Researcher: The surface our binder covers on the flagellar protein FlbD from Geomicrobium is mostly helical, with a short strand alongside. The binder is an 88-residue minibinder.

The target sequence is: MIPLTRLDGQPFYLQLVHIVTVEELPDTTITLVGNRKLVVRESLHEVNEAIEAKLMMYGVAAASKQEEDV

The starting design is: SRRQRRRLRRLKQDLEIMKIFLVLLRSTKDPAPLRRYRGRFRRTQDMARAILAALEAEDDDDEEDEYLIREYRRMLERHSREFRRLTQ

Backbone model:
């Protein structure tokens, strides 16, 4: 999950697997599965960096388990 | 088998990781982050291919495992095809 901020300042968490697209329109808009849209205070750059950071942690954990199974 | 189920779980995780890197590749215009995302996708793709090969080499006669192997193979092919399209 990644922490994000609604336009009104309310914090929330978003699961990565629900994300379909991230665009600036002109506010940062995240389209989820089911074509639901969220608008957040974070810039496109900040959202992409948060996504990548979480994936690096996830990828490290998966690599460790893969080594044990092989 | 227990080993096949672990492999399937790990393959599913790799497919989810690949999908999210496709999101990043679609949303990012700057060359430096794009190069990094492509590299990460390729490494995850290589791991997924290795797991799929191991799954296909071991026959455990479980119908659910066979179904998931086929489903995950199709997902891997789909993600790989989109990656090629985005990187041309």

How do they fit together?

Modeller: All structures and outcomes here are computed, with effects on binding judged from predicted complexes rather than measured. The binder's first helix lays Ile20, Phe21 and Leu24 on a hydrophobic patch formed by target Leu16, Ile51 and Leu55. Its second helix reaches target Glu52, Met56 and Gln66.

Researcher: Binder Asp14, in the first helix, has no stable contact with the target. What does Asp14Phe do?

Modeller: It is predicted to boost binding and is carried forward. The ring rests against target Ala62 and Gln66, while binder Met47 gains contact with target Ala63. The benefit may come from the added contact, the removal of a negative charge, or both.

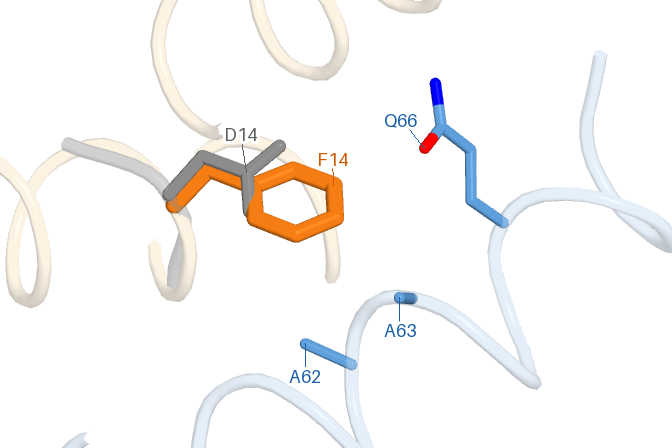
Asp14Phe is shown near target Ala62, Ala63 and Gln66, with the old side chain gray, the new one orange and target residues blue. Each close-up shows one of several predicted models, with close polar atoms joined by dashes; some don't hold up in repeat predictions, and the text doesn't count them.

Researcher: On the same helix, Lys19 only grazes target Val17. How does Lys19Arg fare?

Modeller: This mutant ranks better and becomes the best design so far. Arginine hydrogen-bonds to the backbone of target Leu16, Val17 and Ile19, although binder Val23 loses its contact with that isoleucine. The charge is unchanged, so the likely advantage is the broad guanidinium group, which can reach several backbone carbonyls at once.

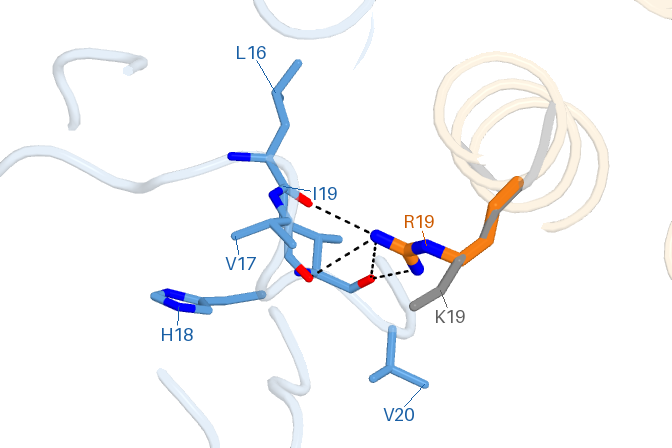
Lys19Arg is shown beside target Leu16 through Val20.

Researcher: In the binder's second helix, Tyr37 lies against target Glu52. What about Tyr37Lys?

Modeller: The ranking hardly moves, so tyrosine stays. Lysine forms salt bridges with target Glu49 and Glu52, but binder Arg19 and Arg26 lose hydrogen bonds to the backbone of target Leu16 and Val20, respectively. The gains and losses may cancel.

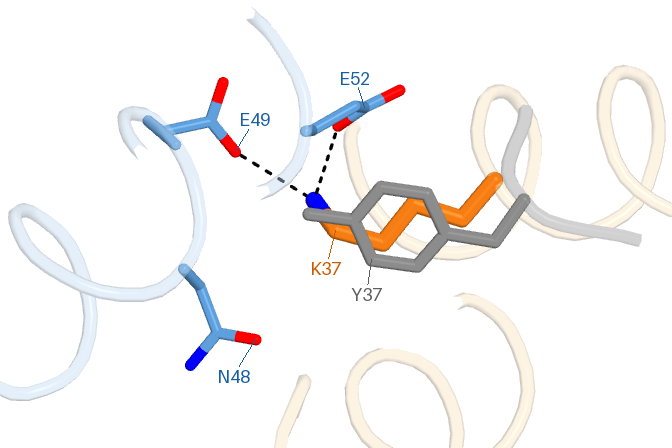
Tyr37Lys is shown with target Asn48, Glu49 and Glu52.

Researcher: Binder Ser27, at the end of the first helix, touches target Val22 and hydrogen-bonds to target Asn48. What happens with Ser27Trp?

Modeller: The calculation strongly disfavors it, and serine is retained. The binder can no longer be placed reliably, so its new contacts are unknown. A bulky indole probably cannot fit where the small hydroxyl sits between the target's strand and helix.

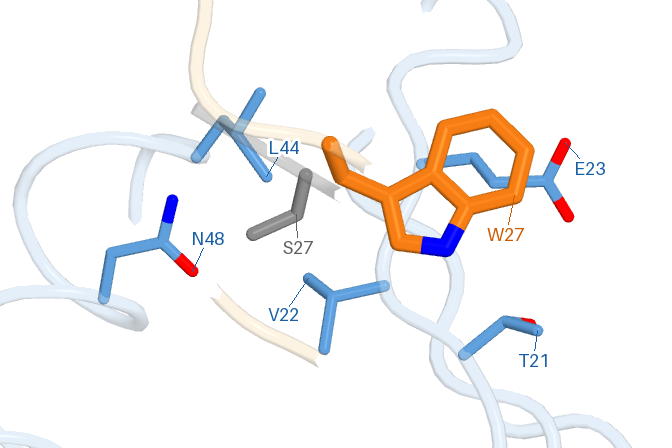
Ser27Trp is shown among target Thr21, Val22, Leu44 and Asn48.

Researcher: Ala50, in the binder's second helix, just brushes target Gln66. How does Ala50Ile compare?

Modeller: It ranks worse and is dropped. Both the new isoleucine and binder Ile51 pick up contact with target Val70, at the tip of the chain. These added contacts do not explain the decline.

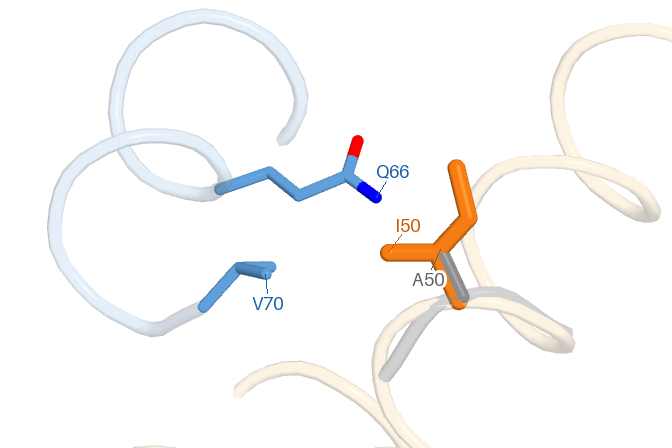
Ala50Ile is shown near target Gln66 and Val70.

Researcher: Gln4, early in the binder's first helix, makes no lasting target contact. And Gln4Met?

Modeller: Predicted binding is about the same, so glutamine remains. Methionine finds no steady partner either, which may be why the swap matters little. Binder Arg7 loses a hydrogen bond to the backbone of target Asp69 at no evident cost.

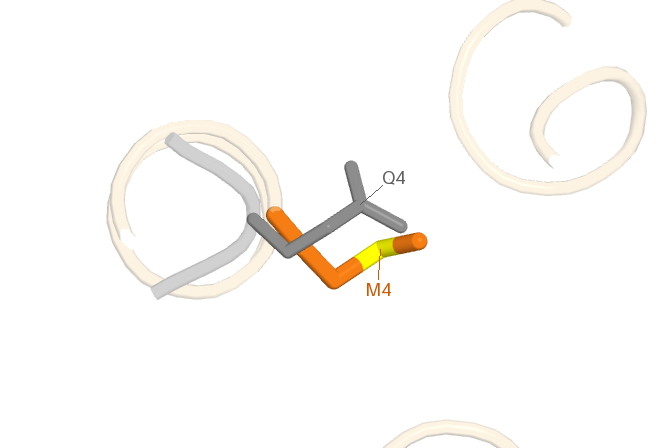
Gln4Met is shown with no target residue close enough to draw.

Researcher: Binder Arg19 hydrogen-bonds to the backbone of target Leu16, Val17 and Ile19. What does Arg19Glu do?

Modeller: It is predicted to diminish binding sharply, and arginine stays. No trustworthy arrangement of the complex emerges. Glutamate cannot donate those hydrogen bonds, and its negative charge would probably be unwelcome beside the carbonyl oxygens.

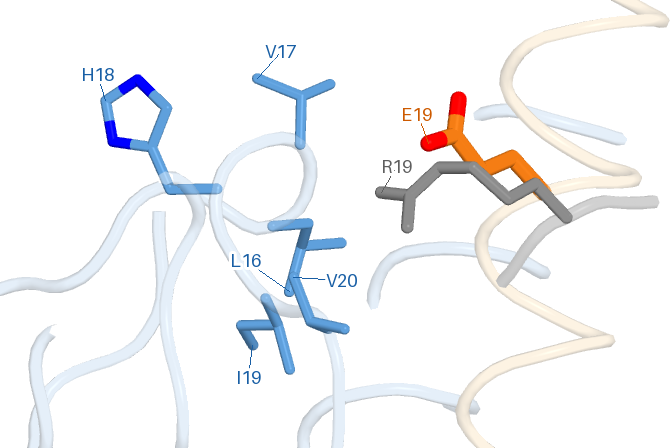
Arg19Glu is shown beside target Leu16 through Val20.

Researcher: Binder Phe14 rests on target Ala62 and Gln66. How does Phe14Asn turn out?

Modeller: It ranks about level with the best design so far, which keeps phenylalanine. Asparagine hydrogen-bonds to target Gln66, while binder Met47 loses its backbone hydrogen bond to that residue and binder Ile17 leaves target Tyr58. The ring therefore seems dispensable. Both side chains are neutral and reach the target, unlike the original aspartate.

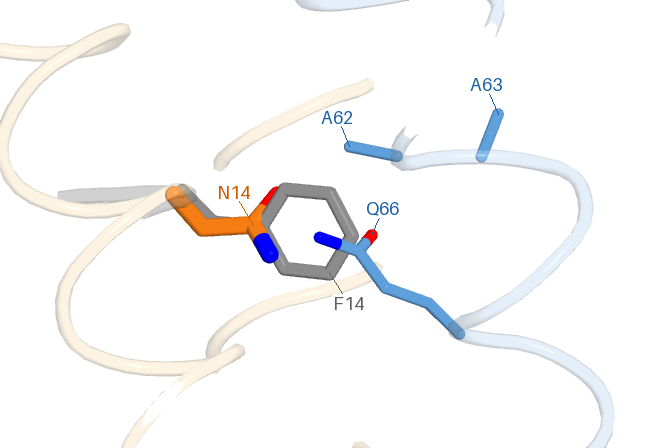
Phe14Asn is shown with target Ala62, Ala63 and Gln66.

Researcher: Arg36, in the binder's second helix, lies against target Glu52 and forms a salt bridge with it. What about Arg36Asn?

Modeller: That mutation is disfavored by the calculation and is not kept. Asparagine hydrogen-bonds to the same glutamate, and binder Val23 loses contact with target Val20. A neutral hydrogen bond is probably a poor substitute for charge pairing at this acidic spot.

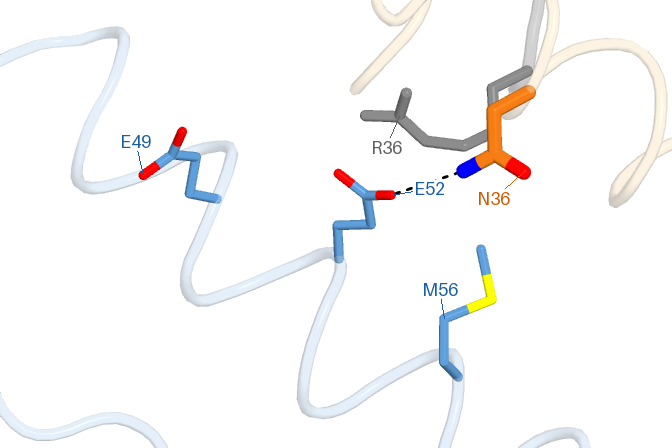
Arg36Asn is shown near target Glu49, Glu52 and Met56.

Researcher: Leu24, in the binder's first helix, nestles against target Asn48, Ile51 and Glu52. How does Leu24Phe fare?

Modeller: It ranks far worse, so leucine stays. The prediction gives no dependable placement for this mutant. Both residues are hydrophobic, which suggests a problem of shape: the larger, rigid ring may not fit against the target helix.

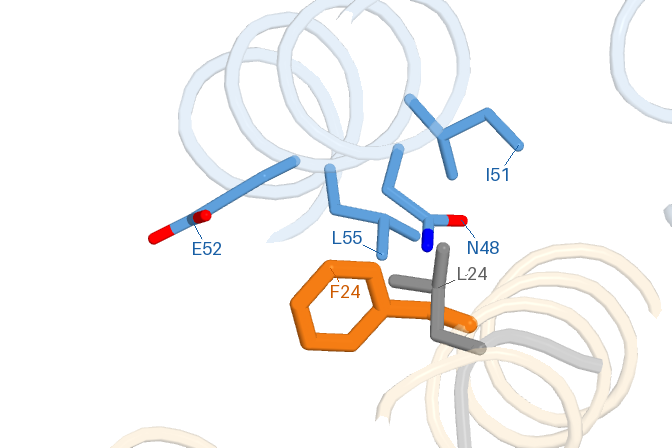
Leu24Phe is shown with target Asn48, Ile51, Glu52 and Leu55.

Researcher: Earlier in that binder helix, Arg10 touches target Ala62 and Lys65 and forms a salt bridge with target Asp69. What follows from Arg10Pro?

Modeller: The calculation is largely indifferent, and arginine is retained. Proline only skims target Ala62 and Gln66, and binder Arg7 and Met47 lose contacts too. Since proline also tends to disrupt helices, the tolerance suggests that this end of the helix contributes little.

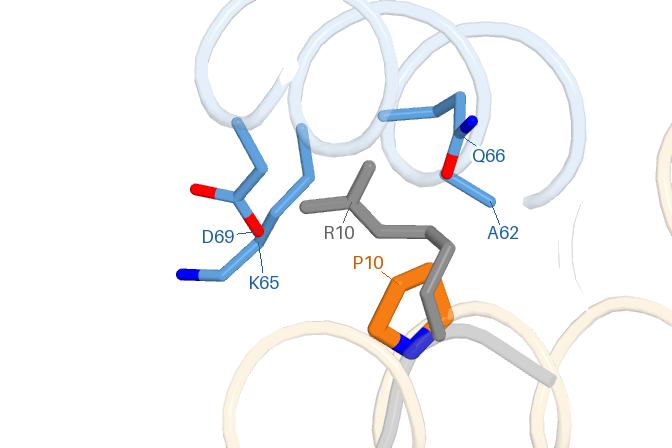
Arg10Pro is shown near target Ala62, Lys65, Gln66 and Asp69.

Researcher: Binder Arg19 bonds to the target backbone at Leu16, Val17 and Ile19, while binder Ser27 meets target Val22 and Asn48. What if Arg19Trp and Ser27Leu come together?

Modeller: The pair is predicted to diminish binding greatly, and neither is kept. The binder's position becomes uncertain. Lost hydrogen bonds and crowding are plausible causes, but the blame cannot be assigned to either mutation alone.

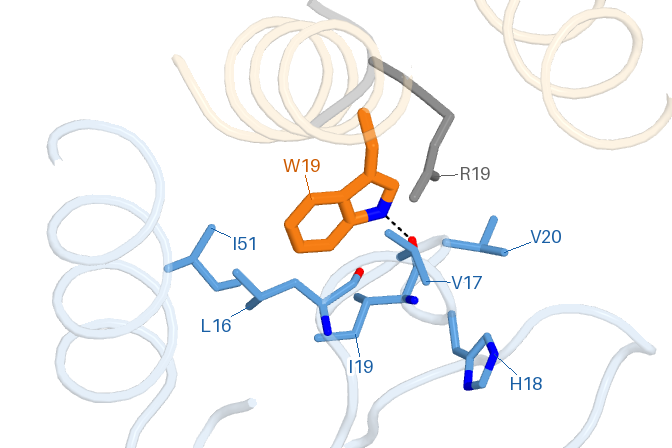
Arg19Trp is shown with target Leu16 through Val20 and Ile51.

Researcher: Ile17, in the binder's first helix, contacts target Leu55 and Tyr58. How does Ile17Ala do alongside Arg19Tyr, which replaces that same backbone-bonding arginine?

Modeller: This mutant ranks worse and is set aside. The binder shifts, with alanine only grazing target Leu55 and Val60. Tyrosine lies against target Val17 and Ile19, hydrogen-bonding to the backbone of the latter, and binder Arg7 and Arg10 lose their bonds to target Asp69. Thinner hydrophobic packing and reduced backbone bonding could each contribute.

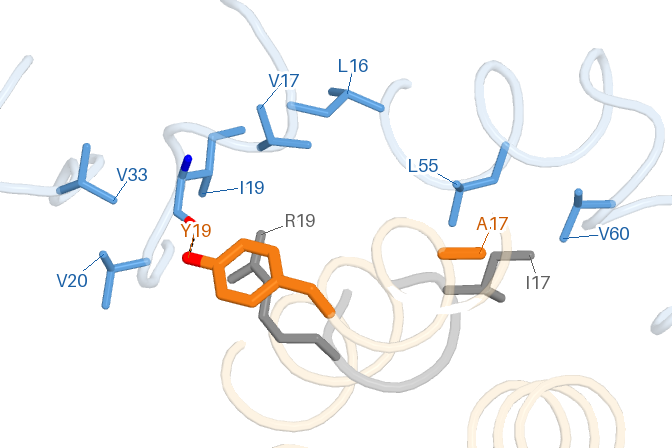
Ile17Ala and Arg19Tyr are shown with target Leu16, Val17, Ile19, Leu55 and Val60.

Researcher: Binder Ile20 sits on target Leu16 and Leu55. What does Ile20Arg do?

Modeller: It is heavily disfavored by the calculation, leaving the best design so far unchanged. No reliable complex is predicted. The likely difficulty is burying a long, charged side chain against leucines that offer it no polar partner.

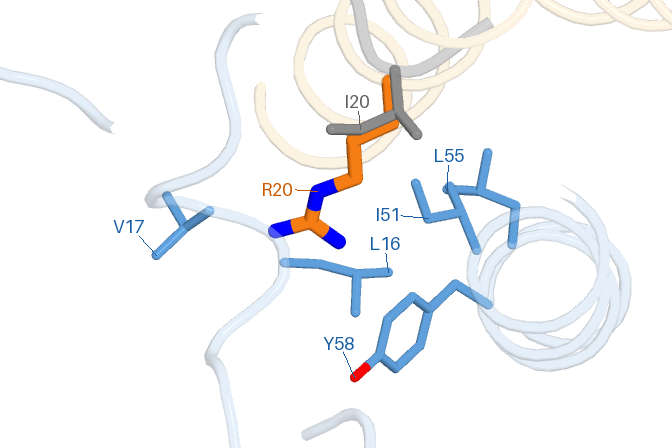
Ile20Arg is shown among target Leu16, Val17, Ile51, Leu55 and Tyr58.

Researcher: With that isoleucine still on the target leucines, and Arg40 of the binder's second helix touching target Met56, what about Ile20Leu plus Arg40His?

Modeller: Together they rank better, and both are carried forward. Each new residue keeps its predecessor's partners, while binder Val23 loses contact with target Val20. Leucine's different branching or histidine's compact ring may fit more comfortably, but their effects cannot be separated.

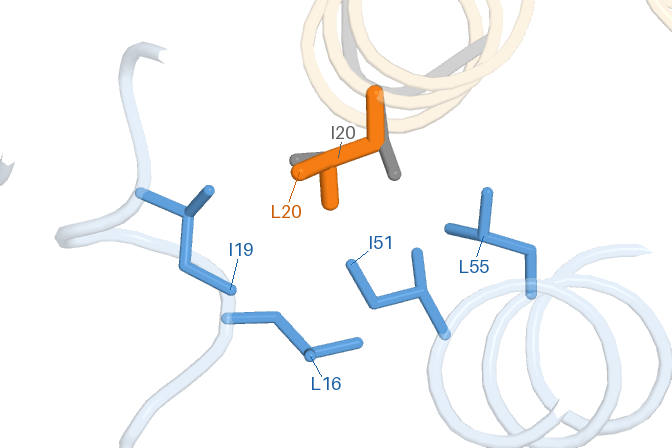
Ile20Leu is shown with target Leu16, Ile19, Ile51 and Leu55.

Researcher: Binder Leu20 now covers target Leu16 and Leu55, and binder Leu24 meets target Asn48, Ile51 and Glu52. How do Leu20Lys and Leu24Ser fare together?

Modeller: They rank far worse, so both leucines stay. The model cannot settle on a convincing placement. Adding a charge at one position and a small polar group at the other probably strips the interface of its hydrophobic center, though each mutation's share is unknown.

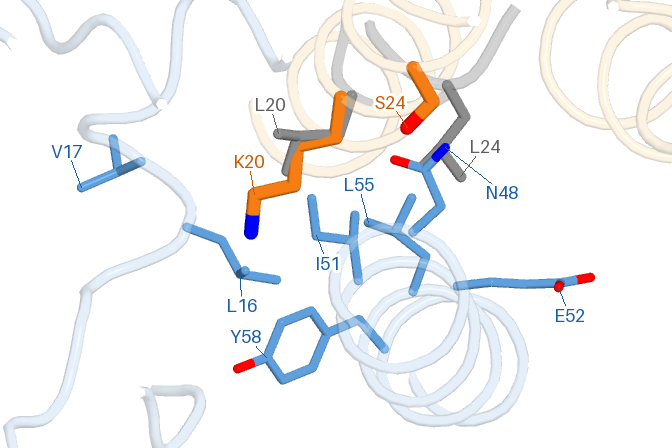
Leu20Lys and Leu24Ser are laid onto the earlier design's pose near target Leu16, Asn48, Ile51, Glu52 and Leu55.

Researcher: Pro33, in the binder's second helix, has no consistent target contact. What does Pro33Ser do?

Modeller: The calculation favors it, and it is kept. Serine makes no steady contact either, but binder Val23 now lies against target Val20 and Thr21. Replacing the rigid proline may let the helices settle differently, an indirect effect that the contacts alone cannot establish.

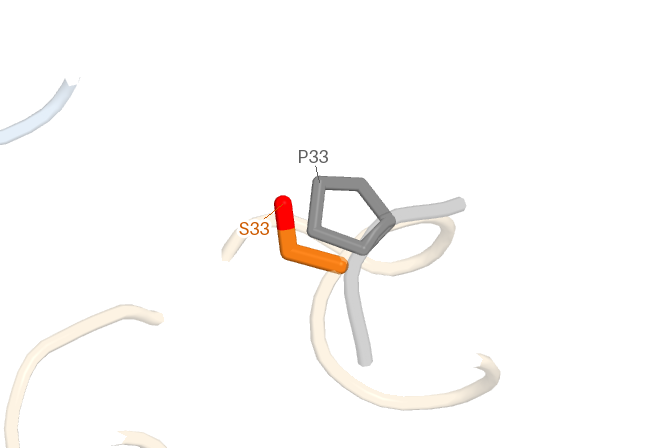
Pro33Ser is shown with no target residue near enough to draw.

Researcher: Which design is best overall?

Modeller: The one carrying Asp14Phe, Lys19Arg, Ile20Leu, Pro33Ser and Arg40His. It ranks far better than the start, and its interface is predicted with confidence.

Its sequence is: SRRQRRRLRRLKQFLEIMRLFLVLLRSTKDPASLRRYRGHFRRTQDMARAILAALEAEDDDDEEDEYLIREYRRMLERHSREFRRLTQ

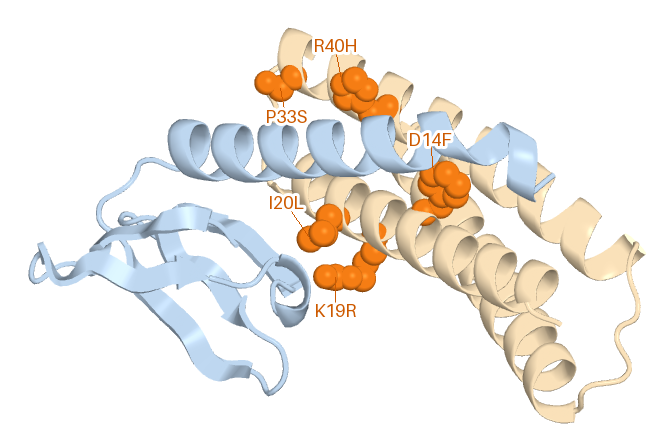
The whole final complex is shown with the target pale blue, the binder pale orange and side chains that differ from the start as orange spheres.

Researcher: So what does this target want from a binder?

Modeller: The predictions favor a helix with aliphatic side chains at binder positions 20 and 24, both leucine in the best design, covering target Leu16, Ile51 and Leu55. Beside them, they favor arginine at binder position 19 to hydrogen-bond to the target backbone, and a small polar residue at 27 between target Val22 and Asn48. On the second helix, they prefer a positive charge at 36 facing target Glu52, and serine over proline at 33. A neutral residue reaching target Gln66 suits binder position 14, while histidine at 40 has support only together with leucine at 20.

The calculation argues against charge at binder position 20, an acid at 19, and bulky rings at 24 or 27. Extra contact with the target's tail from a larger residue at 50 is also disfavored, so the predictions favor a well-fitted hydrophobic center flanked by hydrogen bonds over simply adding contacts at the rim.